# Substitutions in an antibody Fv against a YdhG-like protein

The target was a YdhG-like domain-containing protein from unclassified Ignavibacteriota.

Target sequence: MAVKYQFLEEYLETLPINQREIVEELDRYVLNSSDKISFKFSYGLPFYEYIKNVCYINCKKNGVVNLGFWNGKFLKDIPGLEFEGRVMIKAFTYRILEDINEEVLVYSLHEALRLQDEMY

Starting Fv, with VH and VL each numbered sequentially: VH: EVQLVQSGAEVKKPGESLKISCQAFGYTFTDYLMEWIRQMPGQGLEWIGLIFPGEGLTNYNENFKGQATLSADKSSSTAYLQWSSLKASDTAMYFCARAFGLAFEDNFFAYWGQGTMVTVSS VL: DVVMTQTPLSLPVTPGEPASISCTSGQSLLDSDGDNNLHWYLQKPGQSPKLLIYKASNRASGVPDRFSGSGSGTDFTLKISRVEAEDVGVYFCSQSLQNPVTFGQGTKLEIK

Folding the sequences together gives this model.
Amino acid sequence: MAVKYQFLEEYLETLPINQREIVEELDRYVLNSSDKISFKFSYGLPFYEYIKNVCYINCKKNGVVNLGFWNGKFLKDIPGLEFEGRVMIKAFTYRILEDINEEVLVYSLHEALRLQDEMY
Amino acid sequence: EVQLVQSGAEVKKPGESLKISCQAFGYTFTDYLMEWIRQMPGQGLEWIGLIFPGEGLTNYNENFKGQATLSADKSSSTAYLQWSSLKASDTAMYFCARAFGLAFEDNFFAYWGQGTMVTVSS
Amino acid sequence: DVVMTQTPLSLPVTPGEPASISCTSGQSLLDSDGDNNLHWYLQKPGQSPKLLIYKASNRASGVPDRFSGSGSGTDFTLKISRVEAEDVGVYFCSQSLQNPVTFGQGTKLEIK
Repeated sequence: MAVKYQFLEEYLETLPINQREIVEELDRYVLNSSDKISFKFSYGLPFYEYIKNVCYINCKKNGVVNLGFWNGKFLKDIPGLEFEGRVMIKAFTYRILEDINEEVLVYSLHEALRLQDEMY
Repeated sequence: EVQLVQSGAEVKKPGESLKISCQAFGYTFTDYLMEWIRQMPGQGLEWIGLIFPGEGLTNYNENFKGQATLSADKSSSTAYLQWSSLKASDTAMYFCARAFGLAFEDNFFAYWGQGTMVTVSS
Repeated sequence: DVVMTQTPLSLPVTPGEPASISCTSGQSLLDSDGDNNLHWYLQKPGQSPKLLIYKASNRASGVPDRFSGSGSGTDFTLKISRVEAEDVGVYFCSQSLQNPVTFGQGTKLEIK
């Protein structure tokens, strides 16, 4: 039976401290990219929706945190944003806070929102 | 319990079309990839492609583009493989398989249907 | 396409003895998450394939402890510590790092 959360803080309490810190930082960047983004849980994971799903966070047992972009196939030529066995999703991979490249992340978020504005 | 039930064996002539089904039970059909793999007699496995029923997205092995068409009916939790203009070399066992994890994360095969034998002969 | 090569293609084994199957890929299967996107399937006679080992070393549900997987990057091994009669069938390795998903040719394990 999947656990259902309503607030990010409930989810954060299930995580090791290192993943928790990364998730908090990613949440801040995503929400700061637009005041029109809403947070929700889907599939037991943190999802962020603009017009449609933008991205989600997946915390793996090995300590990795992925930030997956729902329409990632349209986000081209972005360093570190890879499919790696995923069909529609490109994701960034973080193991420590220092792995977050602010410039690349902010650019990717901006592009994801711009693409939704064009498509929808 | 996850279960995939495929339609029965078919005997076809060259040039005919094929439509086989795979009905899913025991999980949320729209949350996982449904994949199609074939096995020619005495041979290895070939990946045909996949469908993500929740998004309606498909991805095909380039070798089968223009021949294979994947579709799904969410109301009946059924995936379909259509094959146009069959050749004798398309004689094979056709399997559906569900991905291990959620569609946007995993692309390997945890649960397999029983297979549908398709024989193409004149 | 990522080429998957299995050896041996035929593997006769005396019951109770160990068996080992090698799988090599044309490129590294290690992803940024640290996972090896290499999986092992067993197709018993007259049956569909069944997942045995995923991501190189994880046993699928219901798979006995005598099966183990190891390796990283391009070189992988499936081991059966003590072969039983029910282990007869064709073993396939497969990569899921890049589409199209590709399989090794298969290793037929038989009791001699």

All structures and binding outcomes here were computed predictions, not laboratory measurements.

## Design 1: VH D31I, F104L and E105W

With VH D31I, F104L and E105W, the Fv was predicted to bind far worse. Originally, VH Phe104 had nestled among the target's Tyr43, Leu45, Phe47, Tyr56, Trp70 and Ile89, and VH Asp31 had touched Tyr43. VH Glu105 had hydrogen-bonded to target Tyr56 and Asn58 and paired with Arg86. The variant could not be placed reliably, so its contacts were unknown.

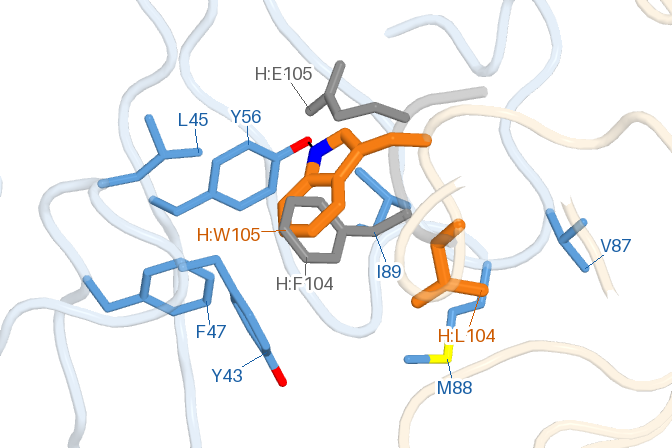
VH F104L and E105W near target Tyr43, Phe47 and Tyr56, with old side chains gray, new ones orange and target residues blue. Dashes in these pictures mark polar contacts in a single prediction; only those that persist from model to model count as bonds in the text.

## Design 2: VH F104W and VL L97H

Predicted binding was also far worse with VH F104W and VL L97H. The tryptophan gained a hydrogen bond to target Tyr56 but lost Leu45, and VH Leu102 left target Tyr43. Since VL His97 kept the leucine's contacts, the larger ring in CDR-H3 was the likelier culprit.

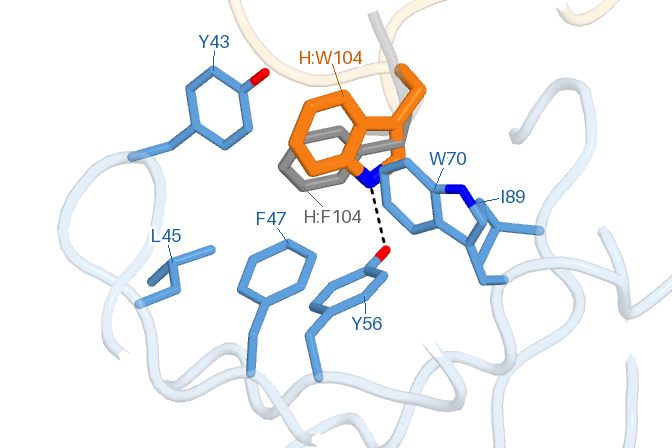
VH F104W among target Tyr43, Leu45, Tyr56 and Trp70.

## Design 3: VH D31E and VL D33N

The design carrying VH D31E and VL D33N was predicted to bind better and became the parent sequence. VH Glu31 still touched target Tyr43. In CDR-L1, neutral VL Asn33 kept hydrogen bonds to target Asn62 and Asn66 but gave up the aspartate's other contacts, including salt bridges to Lys60 and Arg86. Target Lys60 switched from VL Asp35 to VH Glu105. Less crowding of acidic groups may have helped, though neither substitution was tested alone.

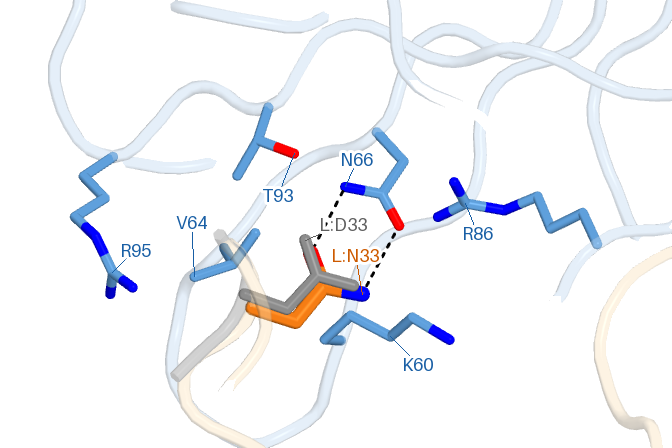
VL D33N beside target Lys60, Asn66 and Arg86.

## Design 4: VH L33V and VL L97N

VH L33V with VL L97N gave worse predicted binding than the new parent sequence. The valine still reached target Val87. VL Asn97, however, only grazed target Glu84 and Gly85, where leucine had provided packing and a backbone-to-backbone hydrogen bond. New bonds to that glycine from VH Asn107 and VL Ser96 apparently did not compensate.

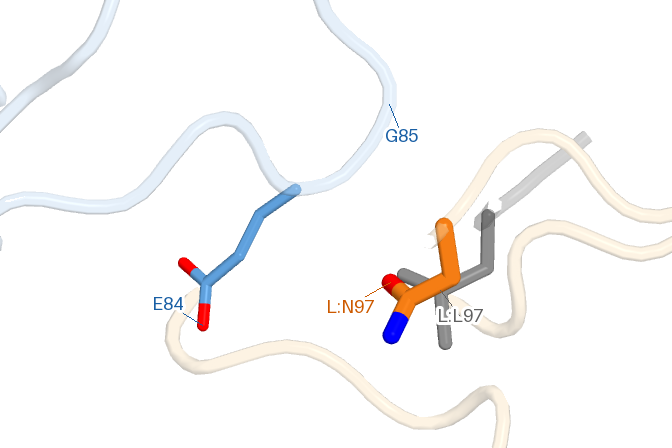
VL L97N beside target Glu84 and Gly85.

## Design 5: VH L57F and F104Y, VL D31G

Combining VH L57F and F104Y with VL D31G made predicted binding far worse. VH Phe57 added a contact with target Lys73, but VH Tyr104 lost target Leu45, as tryptophan had. VL Gly31 scarcely reached target Glu84, and its CDR-L1 neighbors lost contacts too, suggesting that glycine loosened the loop.

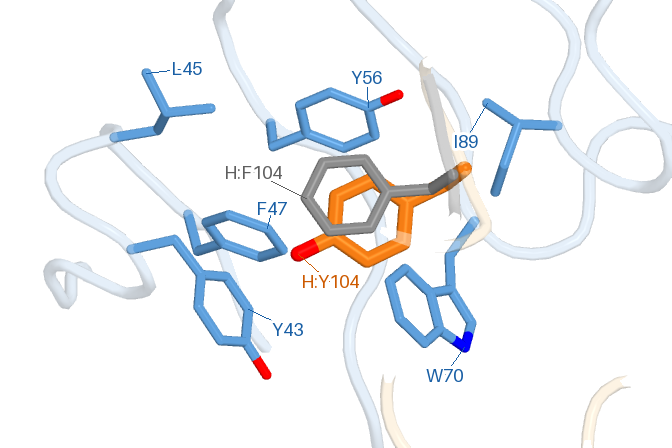
VH F104Y among target Leu45, Phe47 and Tyr56.

## Design 6: VL D31K and L97Q

An Fv with VL D31K and L97Q was predicted to bind far worse. VL Lys31 lay against target Glu84 but formed no salt bridge despite its opposite charge. VL Gln97 kept the backbone bond to target Gly85 while losing the packing on Glu84, and VL Asn33 lost its bond to target Asn66. Either loss could have mattered.

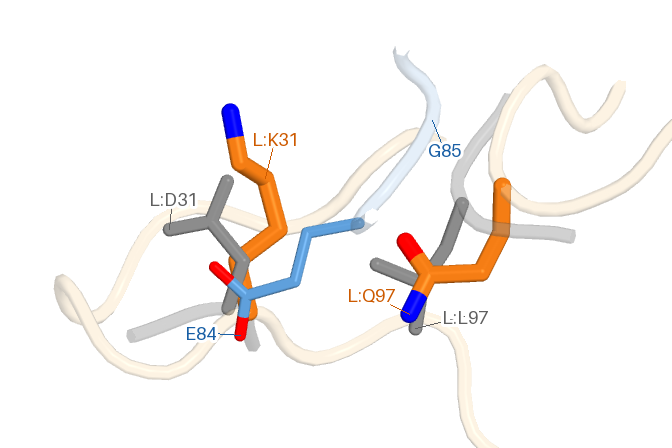
VL L97Q and D31K near target Glu84 and Gly85.

## Design 7: VH E31S and F104Y, VL N33D

VH E31S and F104Y, together with VL N33D, left predicted binding far worse. VH Ser31 still touched target Tyr43, and VL Asp33 regained its salt bridges while VH Glu105 lost target Lys60. This time VH Tyr104 kept target Leu45 but lost Phe47, hinting that the extra hydroxyl fitted this hydrophobic pocket poorly.

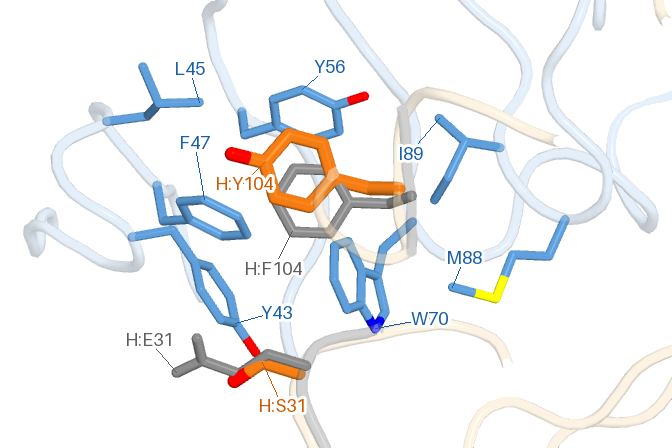
VH F104Y and E31S near target Tyr43, Phe47 and Trp70.

## Design 8: VH E55P and VL N33K

The prediction for VH E55P with VL N33K was far worse binding. Proline gave up the glutamate's packing against target Trp70 and Met88. VL Lys33 lost the bond to target Asn66 and brought a positive charge beside Lys60 and Arg86, where repulsion was likely.

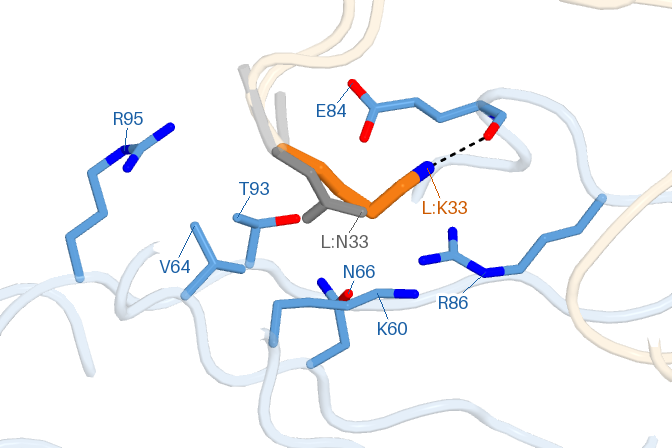
VL N33K near target Lys60, Glu84 and Arg86.

## Design 9: VH L102S and VL S32T

With VH L102S and VL S32T, the Fv was predicted to bind worse. The threonine added packing on target Glu84 and a hydrogen bond to Thr93. The small VH Ser102, though, no longer held target Tyr43, and VH Phe52 lost target Met88. The lost hydrophobic contact may have outweighed the gains.

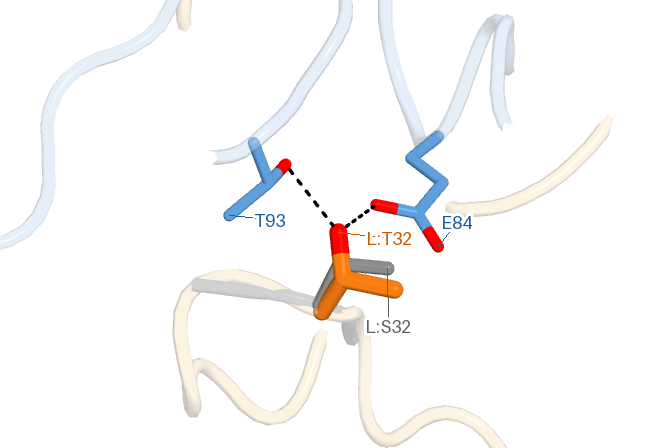
VL S32T beside target Glu84 and Thr93.

## Design 10: VH L50Y, VL N33D and L97K

VH L50Y plus VL N33D and L97K produced far worse predicted binding. VH Tyr50 touched target Val87 as leucine had. With VL Asp33 restored, target Lys60 again left VH Glu105. VL Lys97, like glutamine, kept the backbone bond to target Gly85 without packing on Glu84, and its charge earned no salt bridge.

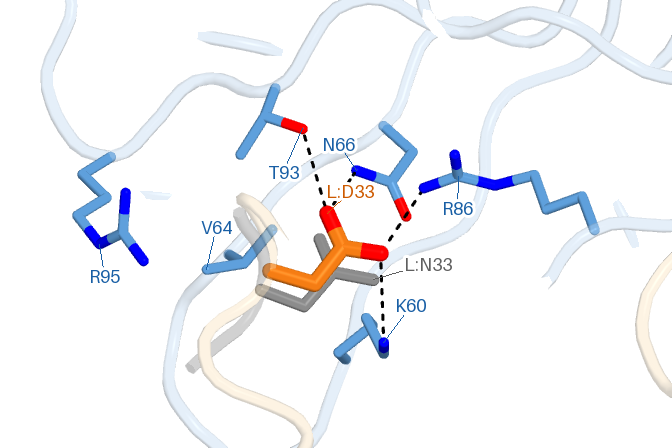
VL N33D near target Lys60, Val64 and Arg86.

## Design 11: VH L57I and E105W

The VH L57I and E105W design was predicted to bind far worse. VH Ile57 touched target Met88 instead of Val87. VH Trp105 packed against target Leu45 and Tyr56 and still bonded to the latter, but lost the Asn58 hydrogen bond and Lys60 salt bridge. Aromatic bulk seemed a poor exchange for a carboxylate at this polar site.

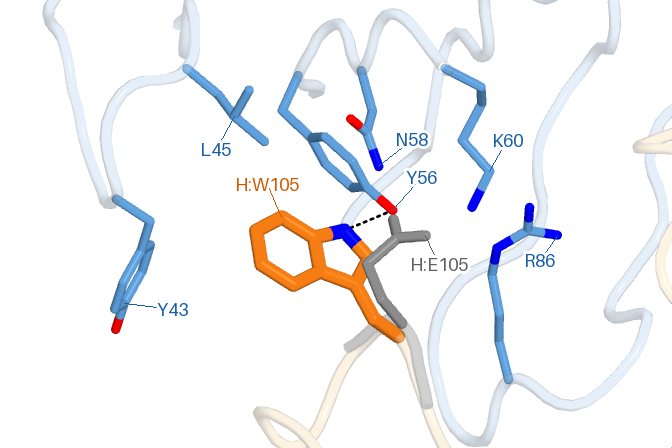
VH E105W near target Tyr56, Asn58 and Lys60.

## Design 12: VH F108Y, VL D31S and V101A

After VH F108Y with VL D31S and V101A, predicted binding was worse. VL Ser31 kept the contact with target Glu84, and the other two positions had no consistent target contact before or after. The contacts did not explain this result.

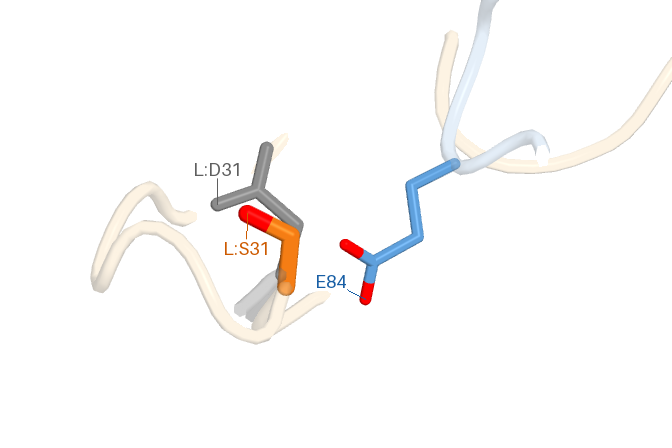
VL D31S beside target Glu84.

## Design 13: VH E31D, VL N33D and S96A

VH E31D and VL N33D, two reversions made alongside VL S96A, gave an Fv predicted to bind worse. VH Asp31 still touched target Tyr43, and VL Ala96, like serine, only brushed target Gly85. VL Asp33 recovered its salt bridges while VH Glu105 lost target Lys60. Extra salt bridges thus did not guarantee a better design.

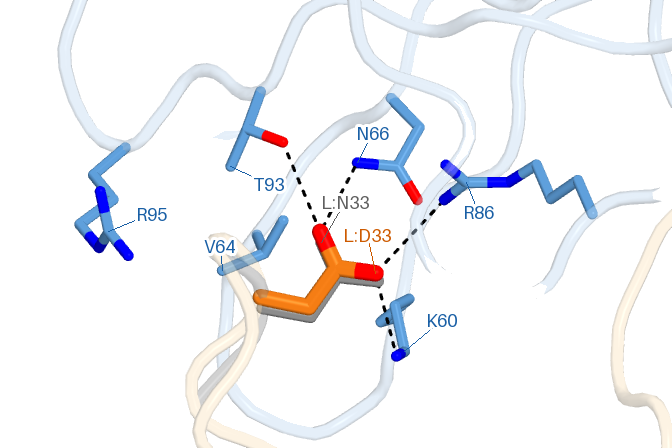
VL N33D beside target Lys60, Arg86 and Thr93.

## Design 14: VH E31F and L57W, VL S32L

Combining VH E31F and L57W with VL S32L made predicted binding better, and this design became the parent sequence. VH Phe31 set an aromatic ring against target Tyr43. In CDR-H2, VH Trp57 covered target Trp70, Met88 and Ile89, whereas leucine had touched Val87.

VL Leu32 traded serine's side-chain hydrogen bond to target Glu84 for packing, keeping the backbone bonds to Glu84 and Arg95. VH Glu105 also regained target Arg86. Burying more nonpolar surface plausibly helped, but no single substitution could be credited.

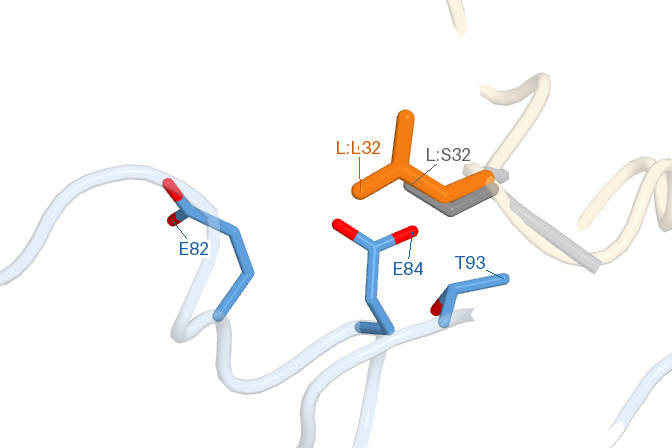
VL S32L near target Glu82, Glu84 and Thr93.

## Design 15: VH F52I and F104Y, VL N33D

Against this parent sequence, the design with VH F52I and F104Y and VL N33D was predicted to bind far worse. VH Phe52 had rested on target Trp70, which also lined the pocket around VH Phe104. The modelled complex was too uncertain to show what replaced those contacts.

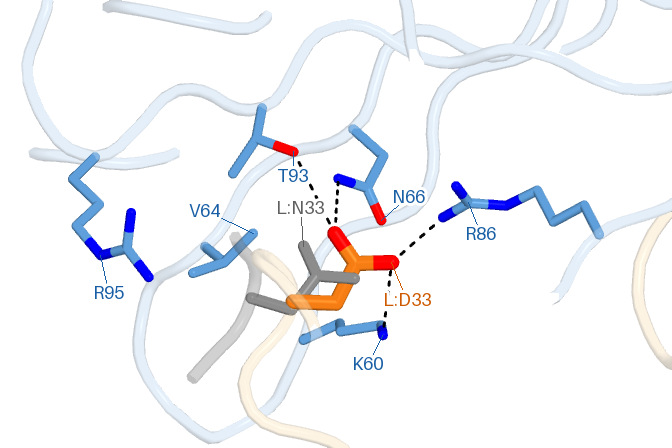
VL N33D with target Lys60, Asn66 and Arg86.

## Design 16: VL D31N, L32W and G34Q

VL D31N, L32W and G34Q, all in CDR-L1, led to worse predicted binding. VL Asn31 removed a negative charge near target Glu84 and bonded to its backbone, while VL Gln34 hardly reached target Arg95. VL Trp32 touched target Gly80 and Glu84 but lost both backbone hydrogen bonds and the Thr93 packing, suggesting that it was too large.

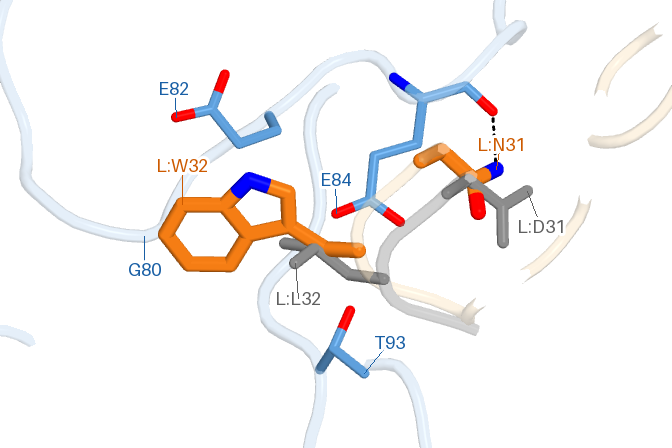
VL L32W and D31N near target Gly80, Glu84 and Thr93.

## Design 17: VH E105R and VL S96R

With VH E105R and VL S96R, the Fv was predicted to bind far worse. VH Arg105 kept only a hydrogen bond to target Asn58, losing Tyr56 and the salt bridges to Lys60 and Arg86. VL Arg96 made little contact, so the charge reversal was the more probable cause.

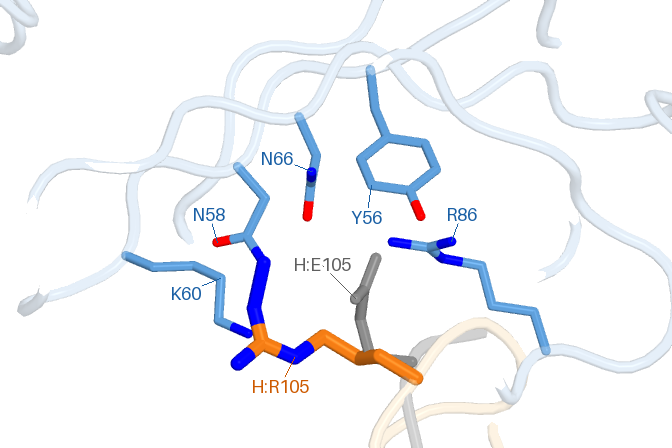
VH E105R near target Asn58, Lys60 and Arg86.

## What the predictions favored

Design 14 was the best overall and was predicted to bind better than the starting Fv, from which it differed by VH D31F and L57W and VL S32L and D33N.

Final sequence: VH: EVQLVQSGAEVKKPGESLKISCQAFGYTFTFYLMEWIRQMPGQGLEWIGLIFPGEGWTNYNENFKGQATLSADKSSSTAYLQWSSLKASDTAMYFCARAFGLAFEDNFFAYWGQGTMVTVSS VL: DVVMTQTPLSLPVTPGEPASISCTSGQSLLDLNGDNNLHWYLQKPGQSPKLLIYKASNRASGVPDRFSGSGSGTDFTLKISRVEAEDVGVYFCSQSLQNPVTFGQGTKLEIK

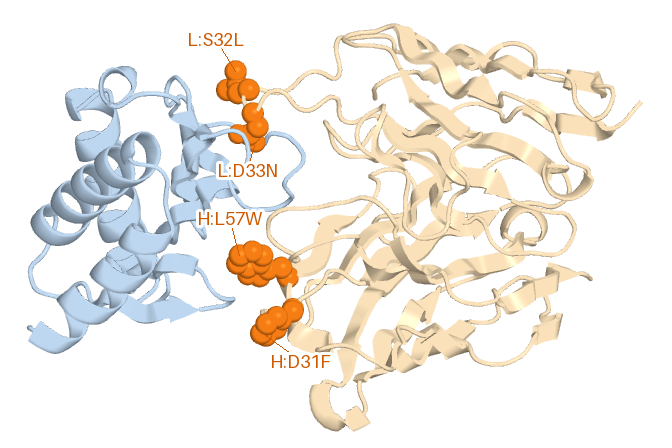
The final complex, with the target pale blue, the Fv pale orange and side chains that differ from the start as orange spheres.

Because substitutions always came in groups, the preferences at single positions were inferences. In CDR-H3, the predictions favored VH Phe104 in the target's aromatic and aliphatic pocket, and acidic VH Glu105 facing target Tyr56, Asn58, Lys60 and Arg86. Every design that replaced either was predicted to bind far worse.

Around that pair, they favored hydrophobic side chains: VH Phe31 and Leu102 on target Tyr43, and VH Trp57 across target Trp70, Met88 and Ile89. VL Leu32 and Leu97 suited the target loop carrying Glu84 and Gly85, combining packing with backbone hydrogen bonds. Neutral, polar VL Asn33 suited target Asn62 and Asn66.

The predictions argued against either charge at VL 33, tryptophan at VL 32, polar replacements for VL Leu97 or VH Leu102, and proline at VH 55. No design that replaced VL Asp31 improved on its parent sequence either, despite that residue's closeness to the acidic target Glu84.